The target is the bacterial transcriptional regulator MraZ.

Target sequence: MFLGEYHRTIDNKGRIFIPAKFREDLIKGIVVSKGFDEKCLFLFSKESWKRLEEKIMANKIAERSIQNFSRWFFSSASEESTDQQGRTRIPQNLIEYAGLKKDIVMVGVSDRAEIWAKELWQEYYRRADAQFMGDKDAFEQLRF

Starting nanobody, numbered sequentially along the chain: QVQLVESGGGLVQPGGSLRLSCAASGFIFIISDMIWVRQAPGKGPEWIAYIGLLGSTGRDDSTKGRFTISRDNAKNTLYLQMTSLKPEDTALYYCARLGAGVMRIDYRGPGTQVTVSS

This is the structural model for those sequences.
């Protein structure tokens, strides 16, 4: 289970430190993929990735939109591991997809983690806070 | 093109049960995080239950375990099973899709009214 918000940096070789609280779930391997609907990355344990793959494959034959999504999603996914210092490397194409710069935010969202460029995360988060005072957009600010 | 259409609301006596349904179309349901939210008149919105794309669930303690979220990916349908209903559960109930980060609703339906009264 991935929980919390962690501020990290990415080095010039595309490596980031994995939060200690995530290491047990990720010690057997990591899959990094494109995020959906926002310019971020998803980070899965290999076990969680396998479950997601099975769900997609179970629906693939029936729907062309799922076939198109599958090609886009799986073709860019990358299996990675952690080094002895607890770092993992993010492939350059995924760094570019998510607009990652030196400062990043890792966010645990239960069954996965997400990797965001700090500026994009701050804008997303600030929008949620600005809508707190009871207006109709308060639904968009709900948190778990 | 994104559509979420809730149904199954209505008038029910205290202690009763209802099952809300949400038909989803216009997006790939099986990869979406989904949530039920309610809003009573004169009050702010209140999240009820969340279900992730991998099936993990969370719910607000305010319902004290009386409400259960589920999904049927083959039918592109989200459900909320409500039991032991109380008058304070009276509200408009919304099905919604969550954006990345699971912090923001990016689309919601028009809602279905649940009224609990004698």
């Amino acid at each position: 289970m991935f929980l919390g918000e962690y501020h990290r940096t990415i080095d010039n070789k595309g490596r980031i430190f994995i939060p200690a609280k995530f290491r047990e779930d990720l010690i057997k391997g990591i899959v990094v993929s494109k995020g959906f609907d926002e310019k971020c990355l998803f980070l899965f344990s290999k076990e969680s990735w396998k479950r997601l793959e099975e769900k997609i494959m179970a629906n693939k034959i029936a729907e062309r939109s799922i076939q198109n999504f599958s090609r886009w999603f799986f073709s860019s996914a990358s299996e990675e591991s952690t080094d002895q210092q607890g770092r993992t490397r993010i492939p350059q194409n995924l760094i570019e997809y998510a607009g990652l710069k030196k400062d990043i935010v890792m966010v645990g969202v239960s069954d996965r983690a997400e990797i965001w460029a700090k500026e994009l995360w701050q804008e997303y988060y600030r929008r949620a806070d600005a809508q707190f005072m009871g207006d109709k957009d308060a639904f968009e600010q709900l948190r778990f | 093109q994104v559509q979420l259409v809730e149904s199954g609301g209505g008038l029910v006596q205290p202690g009763g049960s209802l099952r809300l349904s949400c038909a989803a179309s216009g997006f790939i349901f099986i990869i979406s995080d989904m949530i039920w939210v309610r809003q009573a008149p004169g009050k702010g919105p209140e999240w009820i239950a969340y279900i992730g794309l991998l099936g993990s669930t969370g719910r607000d303690d305010s319902t004290k375990g009386r409400f259960t979220i589920s999904r049927d990916n083959a039918k592109n349908t989200l459900y909320l099973q409500m039991t032991s209903l109380k008058p304070e559960d009276t509200a408009l109930y919304y099905c919604a899709r969550l954006g990345a980060g699971v912090m923001r609703i990016d689309y919601r339906g028009p809602g279905t009214q649940v009224t609990v009264s004698s």

All structures and binding outcomes here are computed predictions, not experimental measurements.

## Variant 1: I31M, L53S and R97E

With I31M, L53S and R97E, the complex is predicted to form less readily. In the starting binder, I31 in CDR1 rests against target F36, I56 and F69, while L53 in CDR2 and R97 in CDR3 only graze the target. The variant cannot be placed reliably, so its contacts cannot show which edit is responsible. None is kept.

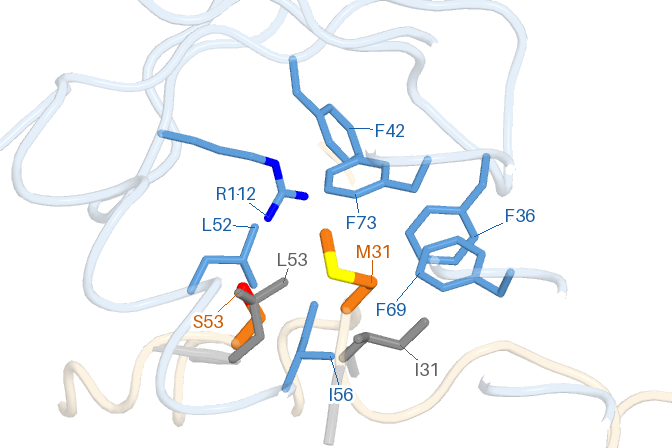
I31M and L53S near target F36, L52, I56 and F69, with old side chains gray, new ones orange and target residues blue. Dashes in these pictures mark polar contacts in a single prediction; the description keeps to bonds found in a majority of the models.

## Variant 2: L53M

L53M leaves the nanobody a far stronger predicted binder. Where leucine only brushes target F36, L52, K55 and R112, methionine settles against F36, L52 and R112, and its backbone hydrogen-bonds to K55. The binder also shifts, bringing its W47 against target A138 and F139, and its Y50 against F139. The longer, unbranched side chain probably fits this largely nonpolar patch more closely. L53M is carried forward.

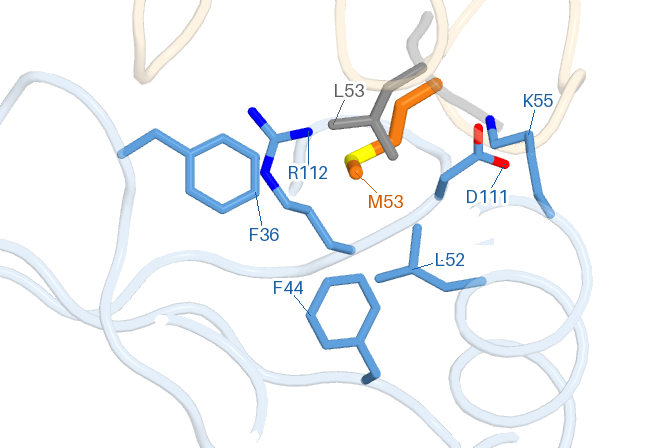
L53M among target F36, F44, L52, K55 and R112.

## Variant 3: G58L

Carrying G58L, the binder forms a weaker modelled interaction than the best design so far. This CDR2 glycine lies at the edge of target L142, R143 and F144. Leucine reaches target M1 and F144, but binder W47 loses target A138 and F139, and binder Y50 loses its hydrogen bond to target S110. In this design, the new packing apparently fails to repay the disturbance nearby. The edit is dropped.

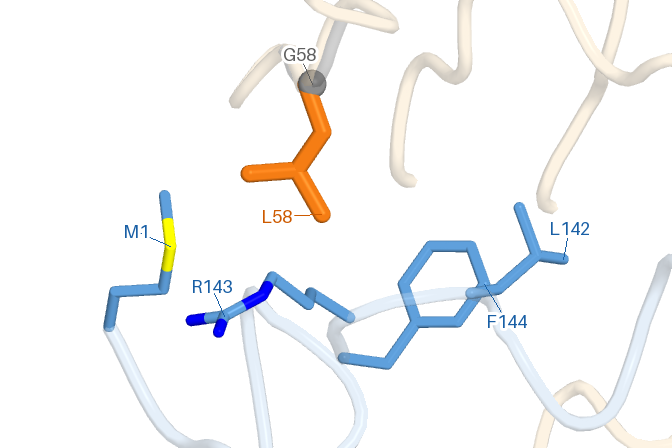
G58L beside target M1, L142, R143 and F144.

## Variant 4: G99A

Once G99A is made, the predicted interaction is severely undermined. The CDR3 alanine presses on target Y124, which glycine scarcely meets, but the binder shifts and its W47 trades target A138 and F139 for F144. Glycine permits tight spacing and unusual backbone angles, so even one added methyl group may change how the loop sits. G99 stays.

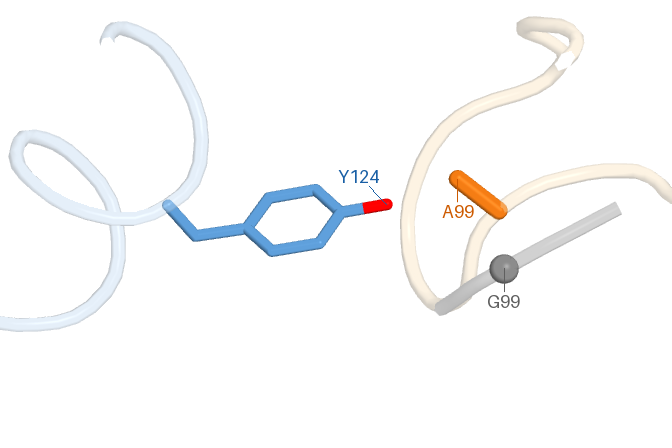
G99A next to target Y124.

## Variant 5: I31V, V102G and M103R

When it comes to I31V, V102G and M103R together, predicted binding gets better. In CDR1, V31 keeps target F36 and F69 and adds I56. In CDR3, G102 gives up valine's contacts with target V109 and F139 and makes a backbone hydrogen bond to Y124. Like the methionine before it, binder R103 lies against target W121 and Y124, but it also meets F139, hydrogen-bonds to the G108 backbone and forms a salt bridge with E140.

Arginine plausibly suits a site with aromatic rings for its stem and an acid for its tip, although no single edit can be credited. All three are carried forward.

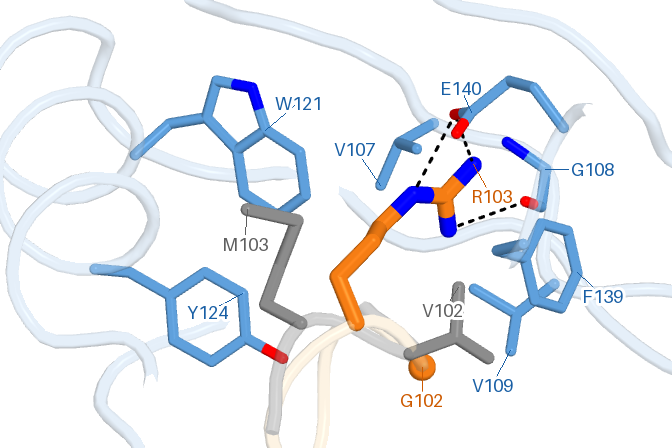
M103R and V102G with target G108, W121, Y124, F139 and E140.

## Variant 6: G58L, G99A and A100N

Upon adding G58L, G99A and A100N, the complex is expected to form less readily. Binder L58 again reaches target M1 and F144, while A99 only skims target Y124. Binder N100 retains alanine's contacts with target E38 and F42, adding C40 and a hydrogen bond to the F36 backbone. Elsewhere, binder Y50 loses target F139, and binder S56 its bond to target S110. These losses may outweigh the local gains, and the set is discarded.

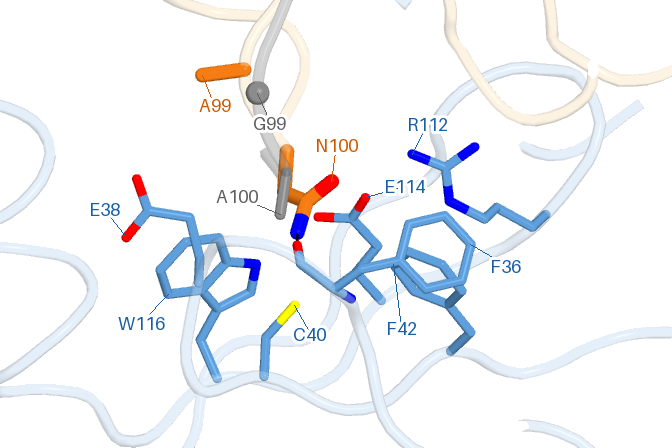
A100N and G99A near target F36, E38, C40 and F42.

## Variant 7: Y50Q, S56Y and T57L

Y50Q, S56Y and T57L, all in CDR2, make the nanobody a far weaker binder in the prediction. The ring of Y50 lies on target F139, L142 and F144, whereas glutamine finds no lasting partner. Tyrosine at 56 replaces serine's hydrogen bonds to target S110 and D111 with packing, and position 57 goes from marginal contact to none that persists. The binder shifts, plausibly because it loses an aromatic anchor and a polar one together. The edits are not kept.

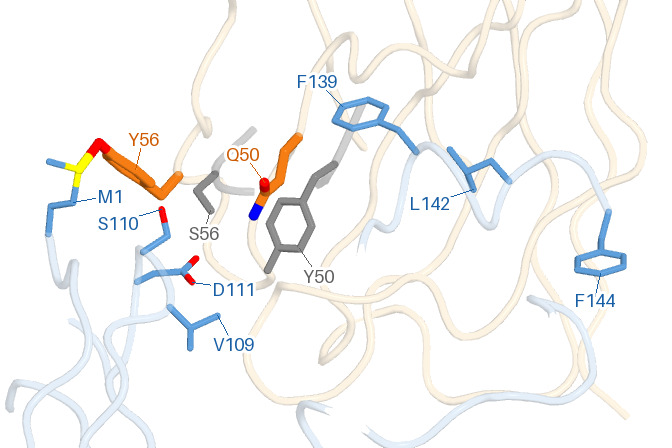
S56Y and Y50Q with target S110, D111, F139, L142 and F144.

## Variant 8: G58L

Carrying G58L alone, the current binder forms a predicted interaction that roughly matches that of the best design so far. Leucine now meets target M1, A138 and F139, while binder W47 loses F139 and binder Y50 loses target L142. Gains and losses appear to balance, and G58 stays. Compared with variant 3, this shows that an edit's effect can depend on the rest of the sequence.

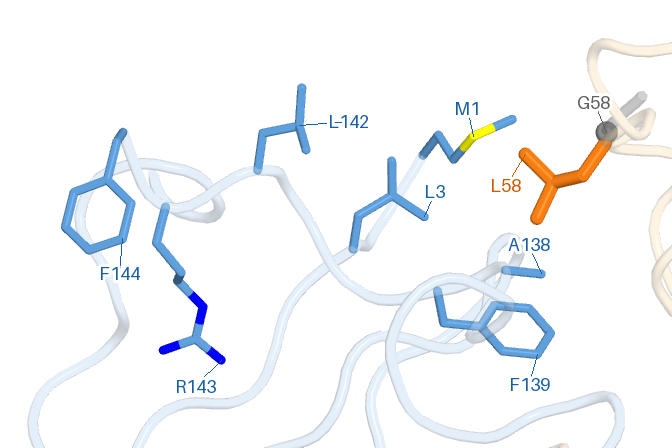
G58L among target M1, A138, F139 and L142.

## Variant 9: I30V

Once I30V is made, the modelled interaction is essentially preserved. Valine in this CDR1 position touches target K55, I56 and N59 just as isoleucine does, suggesting that the extra carbon contributes little. I30 is retained.

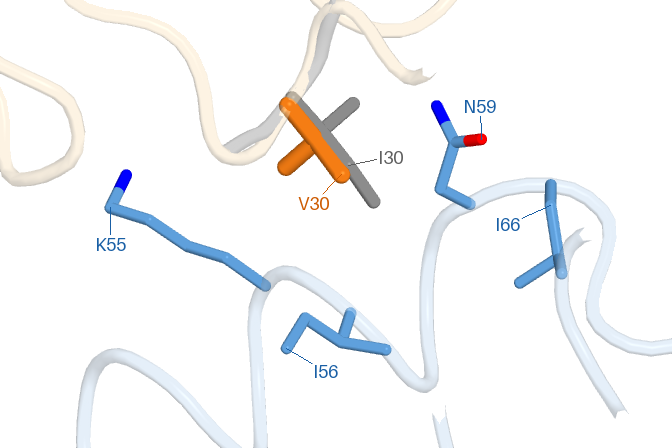
I30V against target K55, I56, N59 and I66.

## Variant 10: Y50T, M53E and I105L

With Y50T, M53E and I105L, computed binding gets far worse. No dependable arrangement of the complex emerges, so only the old contacts offer clues. Threonine removes the ring lying on target F139, L142 and F144. Glutamate puts a charge where methionine meets nonpolar target F36, F44 and L52, and leucine reshapes a CDR3 side chain resting on target F132. The first two look chemically costly, but their effects cannot be separated. All three are dropped.

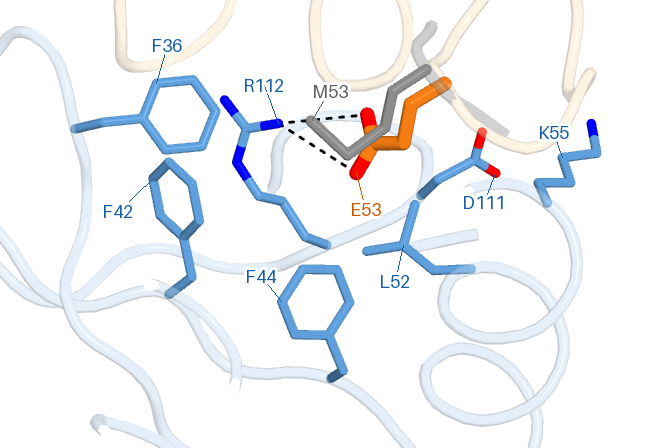
M53E near target F36, F44, L52 and D111.

## Variant 11: A100D

Upon the edit A100D, the complex is predicted to form far less readily. Alanine fits against target E38 and F42, with E114 nearby. The variant has no reliable placement, but aspartate would presumably be repelled by these glutamates and would be costly to strip of water. A100 stays.

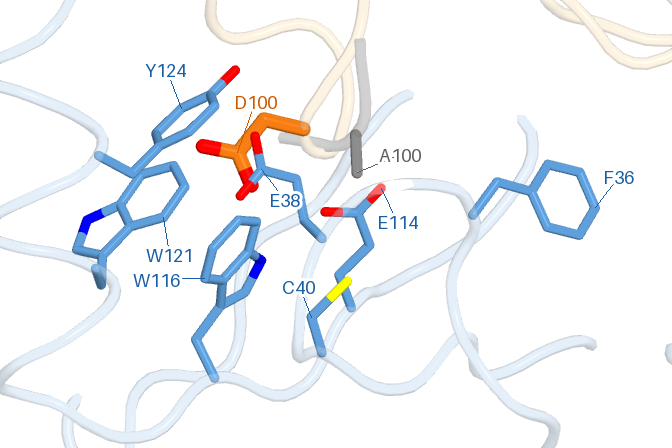
A100D, laid onto the earlier design's pose, near target E38, E114, W116 and Y124.

## Variant 12: Y50F

Y50F leaves the nanobody about as good a predicted binder as before. Phenylalanine cannot hydrogen-bond to target S110, but it still touches that residue and covers F139, L142 and F144. The ring therefore seems to matter more than the hydroxyl, and loss of this bond alone is unlikely to explain variants 3 and 4. Y50 is retained.

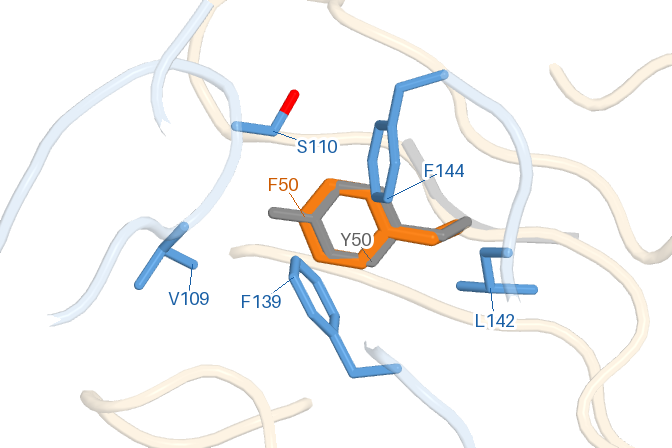
Y50F beside target S110, F139, L142 and F144.

## Variant 13: R59I

Carrying R59I, the binder forms a computed interaction on a par with that of the best design so far. This CDR2 position hydrogen-bonds to target R143 backbone to backbone, and isoleucine keeps the bond, which probably explains why the side chain matters little. R59 stays.

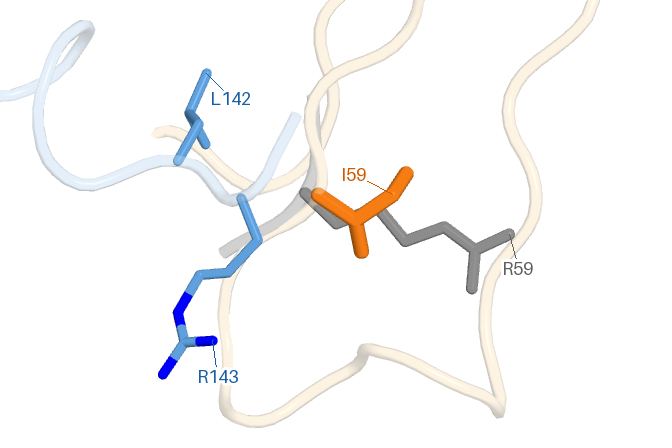
R59I alongside target L142 and R143.

## Variant 14: D106L

Once D106L is made, the predicted interaction is strengthened. The CDR3 aspartate sits close to target D37, setting two negative charges side by side, whereas leucine simply rests against it. Relief of this repulsion is the likely benefit. Binder Y50 also gains a hydrogen bond to the backbone of target V109, while binder R103 loses its bond to target G108. D106L is carried forward.

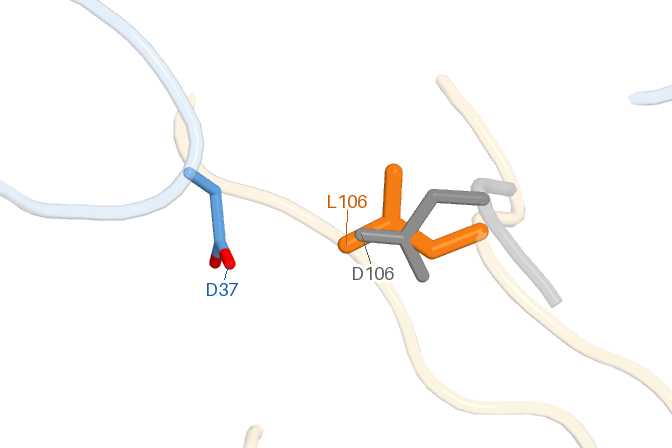
D106L next to target D37.

## Variant 15: V31I, R59I and L98E

As for V31I, R59I and L98E, modelled binding gets worse. Binder I31 touches the same target residues as valine: F36, I56 and F69. In CDR3, E98 forms a salt bridge with target R143, where leucine only grazes D37. However, binder I59 now lacks the backbone bond to R143, and binder W47 and Y50 lose target A138 and F139, respectively. Since R59I alone keeps that bond, the new salt bridge may be drawing R143 away, though this is not tested separately. The set is discarded.

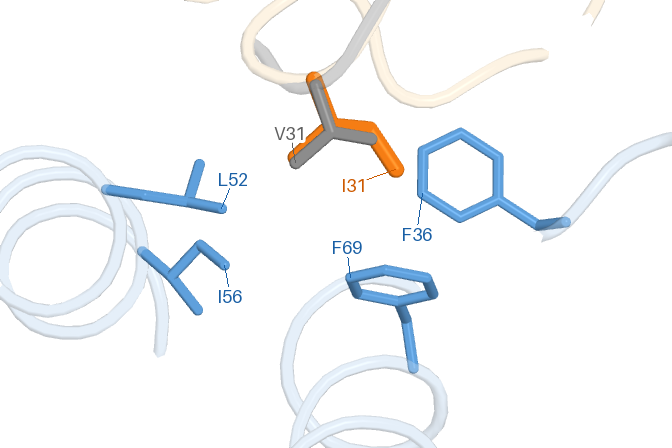
V31I against target F36, L52, I56 and F69.

## Variant 16: G101W

Upon the edit G101W, the complex is expected to form far less readily. Tryptophan keeps this CDR3 glycine's backbone hydrogen bond to target E114 and adds contacts with V107, W121, Y124, Y125 and A128. Yet binder I28 loses target I66, and binder Y50 loses its bonds to target V109 and S110. The contacts alone do not explain so large a decline; the bulky ring may strain the loop or unsettle the wider interface. G101 stays.

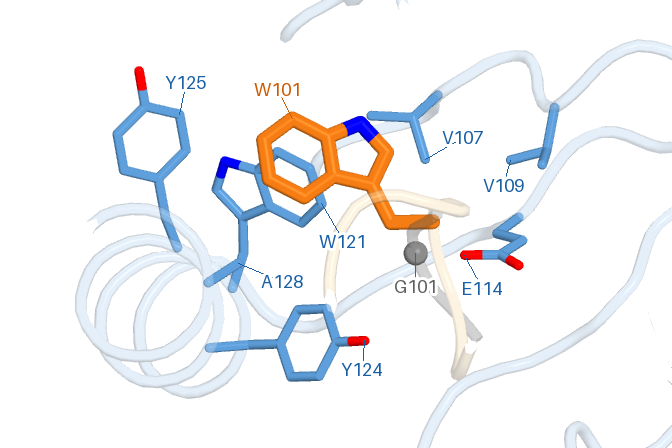
G101W among target V107, E114, W121, Y124 and Y125.

## The resulting design

The best design overall carries I31V, L53M, V102G, M103R and D106L. It is predicted to bind far better than the starting nanobody, and its interface is modelled with confidence.

Final sequence: QVQLVESGGGLVQPGGSLRLSCAASGFIFIVSDMIWVRQAPGKGPEWIAYIGMLGSTGRDDSTKGRFTISRDNAKNTLYLQMTSLKPEDTALYYCARLGAGGRRILYRGPGTQVTVSS

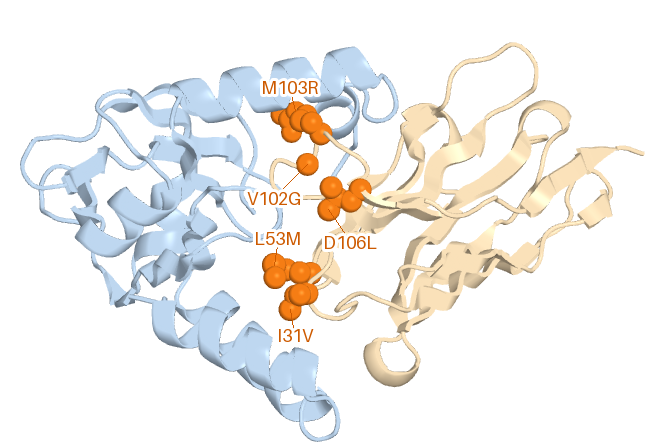
The whole final complex, with the target pale blue, the binder pale orange and side chains that differ from the start as orange spheres.

## What MraZ wants from a binder

The predictions favor nonpolar side chains against target F36, F44, L52, I56 and F69. Methionine at binder position 53 gives the clearest gain, supported by I28, V31 and either isoleucine or valine at 30. Along target A138 to F144, they favor an aromatic ring at binder position 50, tyrosine or phenylalanine, with binder W47 packed alongside. A small polar residue, binder S56, supplies hydrogen bonds to target S110 and D111.

CDR3 faces several acids, and the favored design meets them with positive or neutral side chains. Binder R97, R103 and R104 pair with target D37, E140 and E38, respectively, and binder L106 lies against D37. Binder positions 99 to 102 remain glycine or alanine, with the loop's backbone bonding to target E114 and Y124.

The predictions argue against acids at binder positions 100 and 106 and against added bulk at 99 and 101. Less certainly, because those edits come in groups, they also disfavor polar residues at 53 and loss of the ring at 50. A new contact is best judged together with what it displaces elsewhere in the interface.